# Design review: a minibinder against a VapC family toxin

The target is a type II toxin-antitoxin system VapC family toxin from the TACK group.

Target sequence: MRVTRLSGVNVIDKNIIIYGYLNIDRRKREICRDILMMGFNGEYTPVIINHVMYEVLYELRYTYKLDEDTLETILGGIIFSEKWMKIDYRVSTIEKAREIQGMYGVSTSTAIILATMDEYNLKKIITDRGEFLVYPGVEVINPFTEVE

Starting binder sequence: GLQKLIDDFNKEMDKILKYHKKELKKAYKASGDKPGGNDSPITKKAKHNLRQDAFHAIAMFALASRKVPDYDPELVEKVIKKALRKMRAVLNS

The predicted pose of the binder on its target:
Amino acid sequence: MRVTRLSGVNVIDKNIIIYGYLNIDRRKREICRDILMMGFNGEYTPVIINHVMYEVLYELRYTYKLDEDTLETILGGIIFSEKWMKIDYRVSTIEKAREIQGMYGVSTSTAIILATMDEYNLKKIITDRGEFLVYPGVEVINPFTEVE
Amino acid sequence: GLQKLIDDFNKEMDKILKYHKKELKKAYKASGDKPGGNDSPITKKAKHNLRQDAFHAIAMFALASRKVPDYDPELVEKVIKKALRKMRAVLNS
């Protein structure tokens, strides 16, 4: 599937942000850049969950070792945007995450994201993490698996 | 190419910062707040609106620059750092 049109409310997973801003993989960068630009332009509503933002910060700082100005650019663009819906999970969300993890065997990260999506009735996620496919009731858009 | 994106971005950023410098000055007058002090809700809102517009322009420039065949990451970073410094100067004025 080519990601040329997105609509509605879509949770954005960490690798979409990371690939869109960094030069890790040219093909993935071009795809994720377009996804992010569509969201910033209001063509769909991107959602950032605080757990995902933590993972983005952690990877950008410790894996990719980006300087503070670059971190500020990437994070500030999302934090201060009225185009991005910002969703925070609660301490109690962790109990739901443990239930999901026990039922579906997904990682703790995926379980927290899914539990948060359930609490806020969010139905769509753009992610390259295959674990999301095992969970019913969430539409998974993997922009990298539809190659022509 | 890249230079046109830079020129357009710099022009847009200068307009954003000029507008918001005026709005922040109005907020200081209305609130009695001073630069470097604690911000009342009126001043916090003015600073938030400045950041919102400035970071949106920066994000769009950063992402758009990656589309052009003459993309130069070091030049783009330099342009963005300059814009960040200008934004900080207005926020602290």
């Amino acid at each position: 599937m080519r990601v040329t049109r997105l609509s509605g409310v879509n949770v954005i997973d960490k690798n979409i942000i990371i690939y869109g801003y960094l030069n890790i993989d040219r093909r993935k960068r071009e795809i994720c850049r377009d996804i992010l630009m569509m969201g910033f332009n209001g063509e769909y509503t991107p959602v950032i969950i605080n757990h995902v933002m933590y993972e983005v910060l952690y990877e950008l700082r410790y894996t990719y070792k980006l300087d503070e100005d670059t971190l500020e650019t990437i994070l500030g663009g999302i934090i201060f945007s009225e185009k991005w819906m910002k969703i925070d999970y609660r301490v109690s969300t962790i109990e739901k995450a443990r239930e999901i993890q026990g039922m579906y065997g997904v990682s703790t990260s995926t379980a927290i994201i899914l539990a948060t999506m359930d609490e806020y009735n969010l139905k769509k996620i753009i992610t390259d993490r295959g674990e999301f496919l095992v969970y019913p009731g969430v539409e998974v858009i993997n922009p990298f698996t539809e190659v022509e | 190419g890249l230079q046109k994106l830079i020129d357009d971005f710099n022009k847009e950023m200068d307009k954003i910062l000029k507008y918001h410098k005026k709005e922040l000055k109005k907020a200081y007058k209305a609130s009695g707040d001073k630069p470097g002090g604690n911000d009342s809700p009126i001043t916090k809102k003015a600073k938030h609106n400045l950041r919102q517009d400035a970071f949106h322009a920066i994000a769009m420039f950063a992402l758009a620059s990656r589309k052009v065949p003459d993309y130069d990451p070091e030049l783009v970073e330099k342009v963005i750092k300059k814009a960040l410094r200008k934004m900080r100067a207005v926020l602290n004025s």

All structures and binding effects described here are inferred by computation, and none has been observed in an experiment.

## 1. Lys67Leu + Leu84Ile

Lys67, on the binder's second helix, rests against target Arg33, and Leu84, on the third helix, against target Asp69. The variant's affinity is estimated to be lower than that of the starting design, which remains the incumbent.

Leu67 keeps Arg33 and also reaches target Met37, while Ile84 stays on Asp69. These contacts do not explain the loss, and neither mutation can be blamed alone.

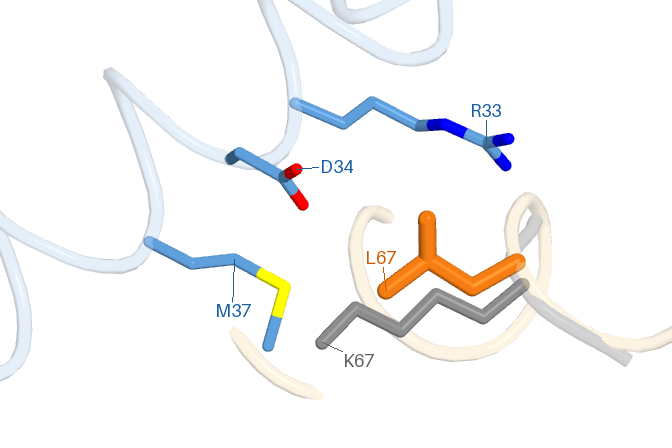
Lys67Leu beside target Arg33, Asp34 and Met37, with the old side chain gray, the new one orange and target residues blue. These views use one predicted model apiece and draw its polar contacts as dashes; only those that persist from model to model count as bonds in the text.

## 2. Phe55Glu + Leu84Arg

Binder Phe55, on the second helix, lies across target Glu72, Gly76 and Phe80, and Leu84 meets target Asp69. Assessed against the target, the variant shows a large predicted loss in affinity.

The complex cannot be modelled reliably, so the new contacts are unknown. Replacing an aromatic ring with a carboxylate near Glu72 plausibly costs hydrophobic contact and adds repulsion, though Arg84 may contribute too.

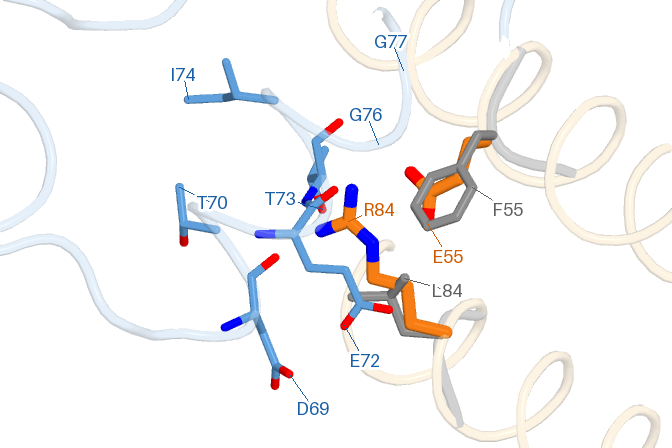
Phe55Glu + Leu84Arg overlaid on the earlier pose, near target Asp69, Glu72, Thr73 and Gly76.

## 3. Arg51Leu + Ala64Gly

On the binder's second helix, Arg51 leans on target Phe80 and Ala64 only grazes target Met37. This mutant should bind the target more avidly than the incumbent, and both mutations are carried forward.

Leu51 and Gly64 keep the same partners. Leucine may be a better nonpolar match for the Phe80 ring, and glycine may leave more room by Met37, but the round does not separate these effects.

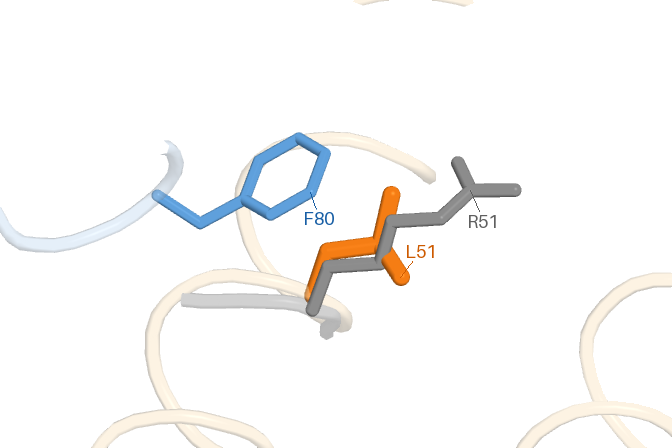
Arg51Leu next to target Phe80.

## 4. His48Trp + Glu77Arg

Binder His48, on the second helix, just brushes target Phe80. Glu77, on the third, sits near the like charge of target Asp67. For this variant, the interface is predicted to bind far worse, and the incumbent stands.

No dependable pose emerges. Reversing the charge near Asp67 looks favorable on paper, so the bulky tryptophan is a suspect, but either mutation could be responsible.

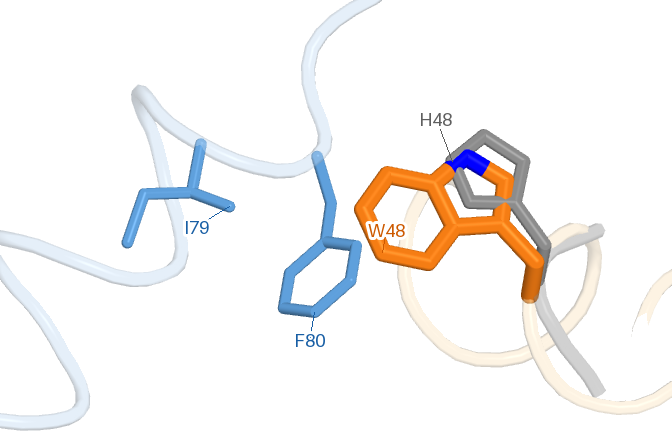
His48Trp overlaid on the earlier pose, near target Ile79 and Phe80.

## 5. Gln52Trp

Gln52, on the binder's second helix, contacts Glu82 in a target loop. The computed verdict is a severely impaired binder, and glutamine stays.

The variant has no trustworthy placement on the target. A large, rigid indole probably fits poorly beside this charged loop, where a flexible polar side chain can adjust.

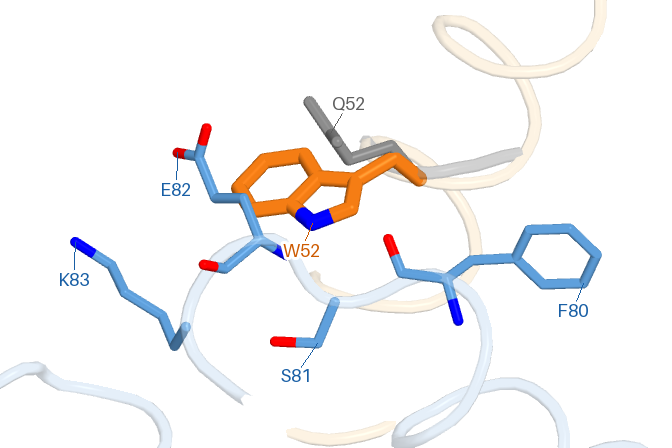
Gln52Trp overlaid on the earlier pose, near target Phe80, Ser81, Glu82 and Lys83.

## 6. Ile58Leu + Lys67Arg

On the binder's second helix, Ile58 sits against target Thr73 and Lys67 against target Arg33. The variant's affinity is estimated to fall below the incumbent's, so neither mutation is kept.

Leu58 hardly reaches Thr73, and Arg67 brings its positive charge close to Arg33. Binder His48 gains contact with target Phe80, and binder Phe55 with Thr73. However, binder Ile80 leaves Thr73 and binder Lys81 loses its salt bridge to target Asp67. Looser packing and charge repulsion are both plausible causes.

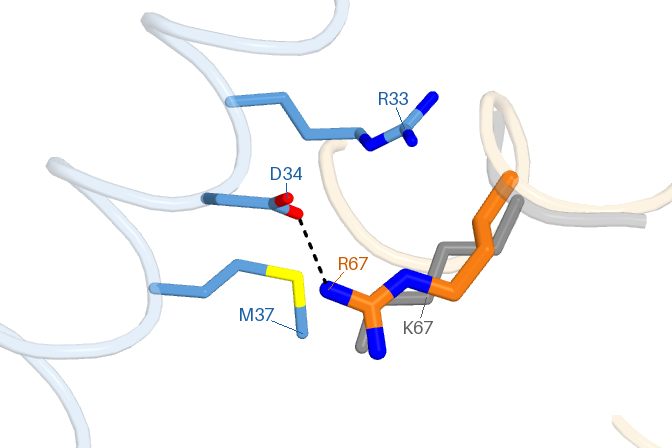
Lys67Arg beside target Arg33, Asp34 and Met37.

## 7. Gly64Val

Binder Gly64 makes only glancing contact with target Met37. Modelled against the target, the variant suffers a large loss in affinity and is dropped.

Val64 now presses against Met37, so added contact is no guarantee of improvement. A branched side chain may crowd a spot that accommodates glycine or the original alanine.

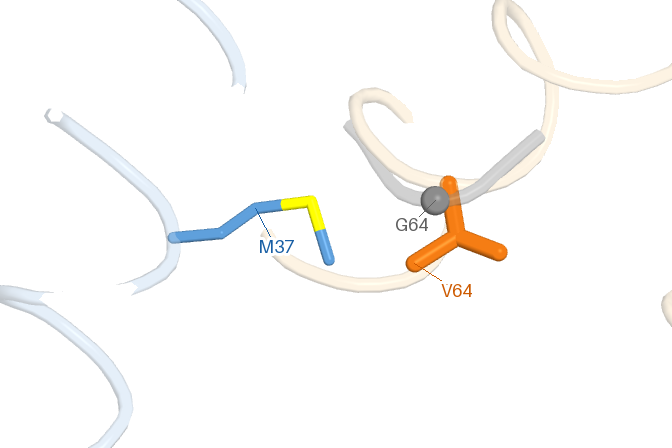
Gly64Val next to target Met37.

## 8. Leu63Phe

Leu63, on the binder's second helix, nestles among target Tyr21, Arg33, Leu36, Met37 and Phe40. The mutant should bind much less avidly than the incumbent, which keeps its place.

Phe63 touches the same residues, but binder Ile58 loses target Thr73 and binder Met60 loses Phe40. The larger ring seems to fit this largely hydrophobic pocket only by disturbing the seating of the helix.

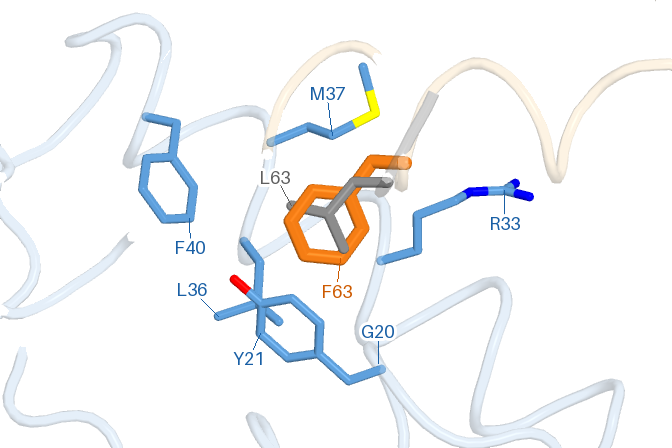
Leu63Phe among target Tyr21, Arg33, Leu36, Met37 and Phe40.

## 9. Arg66Gln

In the incumbent, Arg66 on the second helix lies against target Tyr21 and hydrogen-bonds to its backbone. With this mutation, the interface is predicted to bind far better, and the variant becomes the incumbent.

Gln66 hydrogen-bonds to the backbone of target Gly20 instead and settles against target Arg29 and Arg33. A neutral amide likely suits this spot because it can still bond to the backbone without adding positive charge beside those arginines.

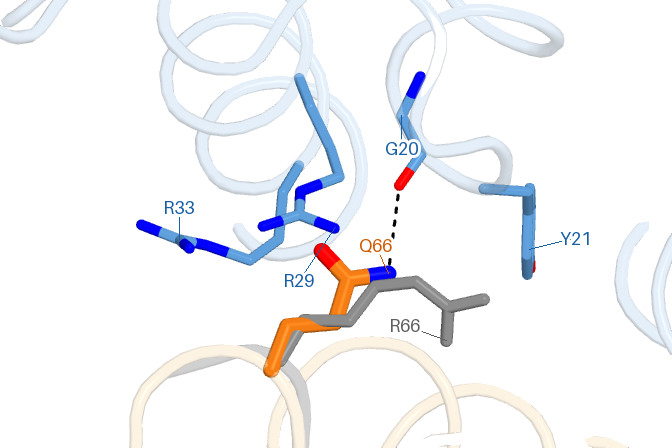
Arg66Gln among target Gly20, Tyr21, Arg29 and Arg33.

## 10. Ala62Asp + Leu63Trp

Binder Ala62 lightly touches target Tyr21 and Thr73, while neighboring Leu63 fills the pocket between target Tyr21 and Phe40. The predicted verdict is a badly impaired binder, and both mutations are discarded.

Asp62 only skims Tyr21, and Trp63 retains just target Met37. Binder His56 loses Phe40, Ile58 loses Thr73, and Gln66 loses its bond to target Gly20. Tryptophan is probably too large for the pocket, although a partly buried aspartate could also be costly.

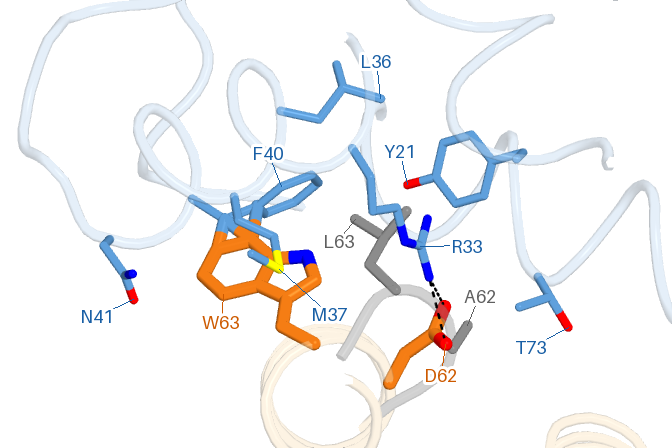
Ala62Asp + Leu63Trp near target Tyr21, Arg33, Met37, Phe40 and Thr73.

## 11. Gly64Ala + Leu84Gly

Binder Gly64 sits at the fringe of target Met37, and Leu84 rests on target Asp69. The variant's affinity is estimated to be far lower than the incumbent's, so it is set aside.

The restored Ala64 still only grazes Met37. Gly84 has no stable target contact, though binder Phe55 picks up target Thr73. Removing the leucine may cost packing and weaken the third helix, but the reversal at position 64 could share the blame.

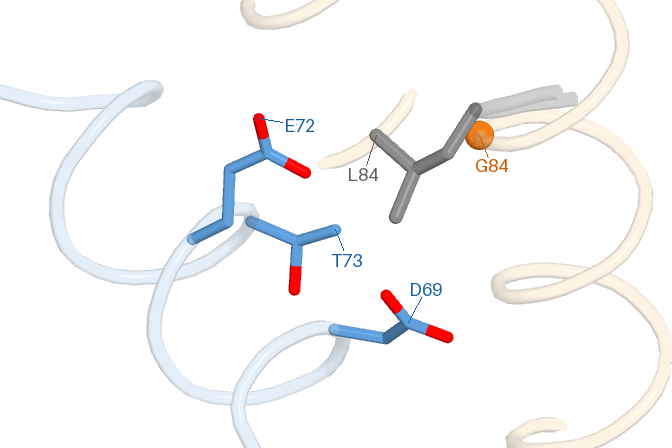
Leu84Gly near target Asp69, Glu72 and Thr73.

## 12. Ala59Leu + Arg88Leu

Ala59, on the binder's second helix, lies against target Phe40. Arg88, on the third, forms salt bridges with target Asp69 and Glu72. Evaluated against the target, the variant shows a steep predicted drop in affinity and is not kept.

Its pose is too uncertain to read. Leu59 may be too big for the space by Phe40, and Leu88 cannot form salt bridges, so either could account for the result.

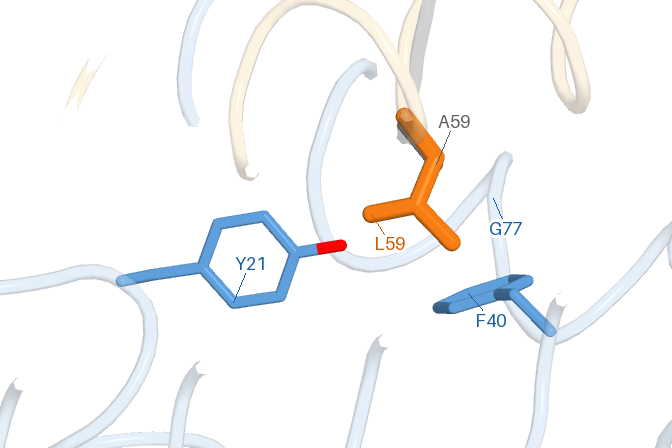
Ala59Leu overlaid on the earlier pose, near target Tyr21, Phe40 and Gly77.

## 13. Leu63Phe

This mutation returns on a binder that now carries Gln66, with Leu63 still contacting target Tyr21, Arg33, Leu36, Met37 and Phe40. The mutant should bind less avidly than the incumbent, and leucine stays.

Phe63 again keeps the pocket contacts while binder Ile58 loses target Thr73. This time binder Gln66 also loses its bond to target Gly20. The predicted penalty is milder than in round 8, but again suggests that the ring displaces its neighbors.

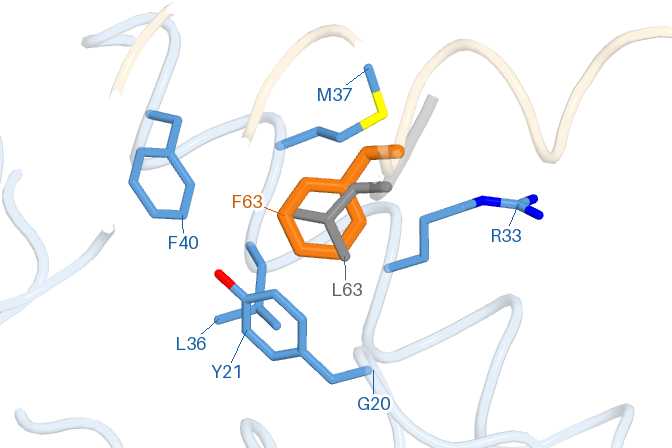
Leu63Phe among target Gly20, Tyr21, Arg33, Leu36, Met37 and Phe40.

## 14. Leu63Met + Gln66Glu

Binder Leu63 occupies its pocket, and Gln66 bonds to the target's Gly20 backbone beside Arg29 and Arg33. This variant's interface is computed to bind far worse, leaving the incumbent unchanged.

Glu66 forms salt bridges with both arginines but gives up the backbone bond, and Met63 loses target Tyr21. Binder Gln52 gains target Phe80, while Ile58 loses target Thr73. The salt bridges apparently cannot offset these losses, though glutamate is not tested alone.

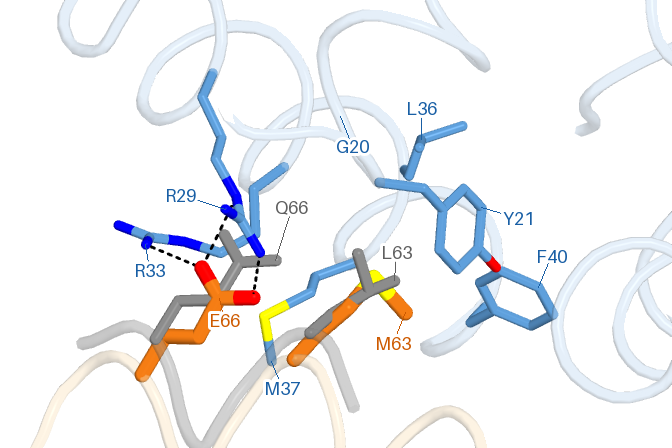
Leu63Met + Gln66Glu near target Gly20, Tyr21, Arg29, Arg33 and Met37.

## 15. Phe55Tyr

Binder Phe55 covers target Glu72, Gly76, Gly77 and Phe80. The predicted verdict is a roughly equivalent binder, so the incumbent is retained.

Tyr55 adds a hydrogen bond to Glu72 and keeps the other contacts except Gly77, while binder Leu84 also reaches Glu72. The ring probably does most of the work, with the new bond perhaps only repaying the cost of taking these polar groups out of water.

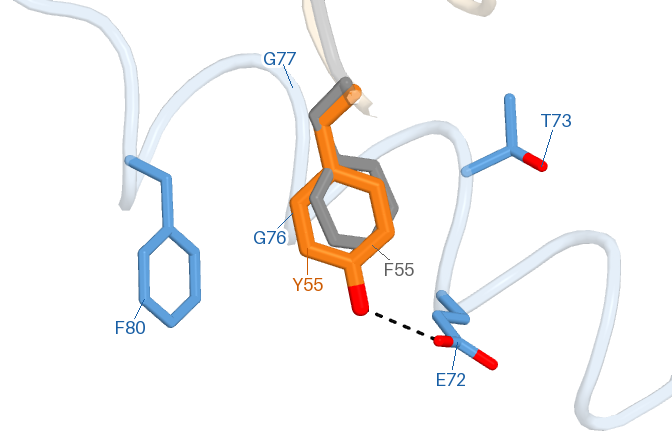
Phe55Tyr against target Glu72, Gly76, Gly77 and Phe80.

## The final design and what the target favors

The best design is the round 9 incumbent, Arg51Leu + Ala64Gly + Arg66Gln. Its interface is modelled with confidence, and it is predicted to bind far better than the starting design.

Final binder sequence: GLQKLIDDFNKEMDKILKYHKKELKKAYKASGDKPGGNDSPITKKAKHNLLQDAFHAIAMFALGSQKVPDYDPELVEKVIKKALRKMRAVLNS

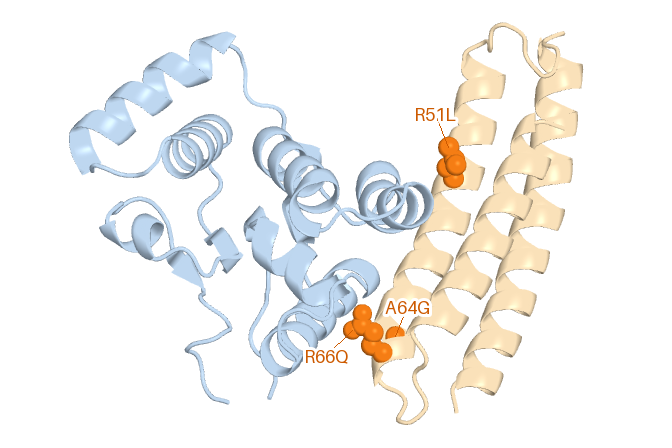
The final complex, with the target pale blue, the binder pale orange and the side chains that differ from the start as orange spheres.

The predictions favor a closely fitting, mostly nonpolar face on the binder's second helix. Position 63 prefers leucine in the pocket of target Tyr21, Leu36, Met37 and Phe40. Position 55 suits phenylalanine or tyrosine over target Gly76 and Phe80. At position 66, neutral glutamine, bonded to the target backbone beside Arg29 and Arg33, gives the clearest predicted gain. Leu51 and Gly64 are favored as a pair.

Other positions are informed only by combined mutations or by their contacts. Binder Ala59 and Met60 meet target Phe40, and Ile58 meets target Thr73, a contact that fades in several losing variants. On the third helix, Lys81, Leu84 and Arg88 face the target's acidic Asp67, Asp69 and Glu72, so those positive charges and the leucine look worth keeping.

The predictions argue against aromatic bulk at position 63, tryptophan at 52 and valine at 64. They also give little reason to chase an extra contact or salt bridge when it disturbs the packing already in place.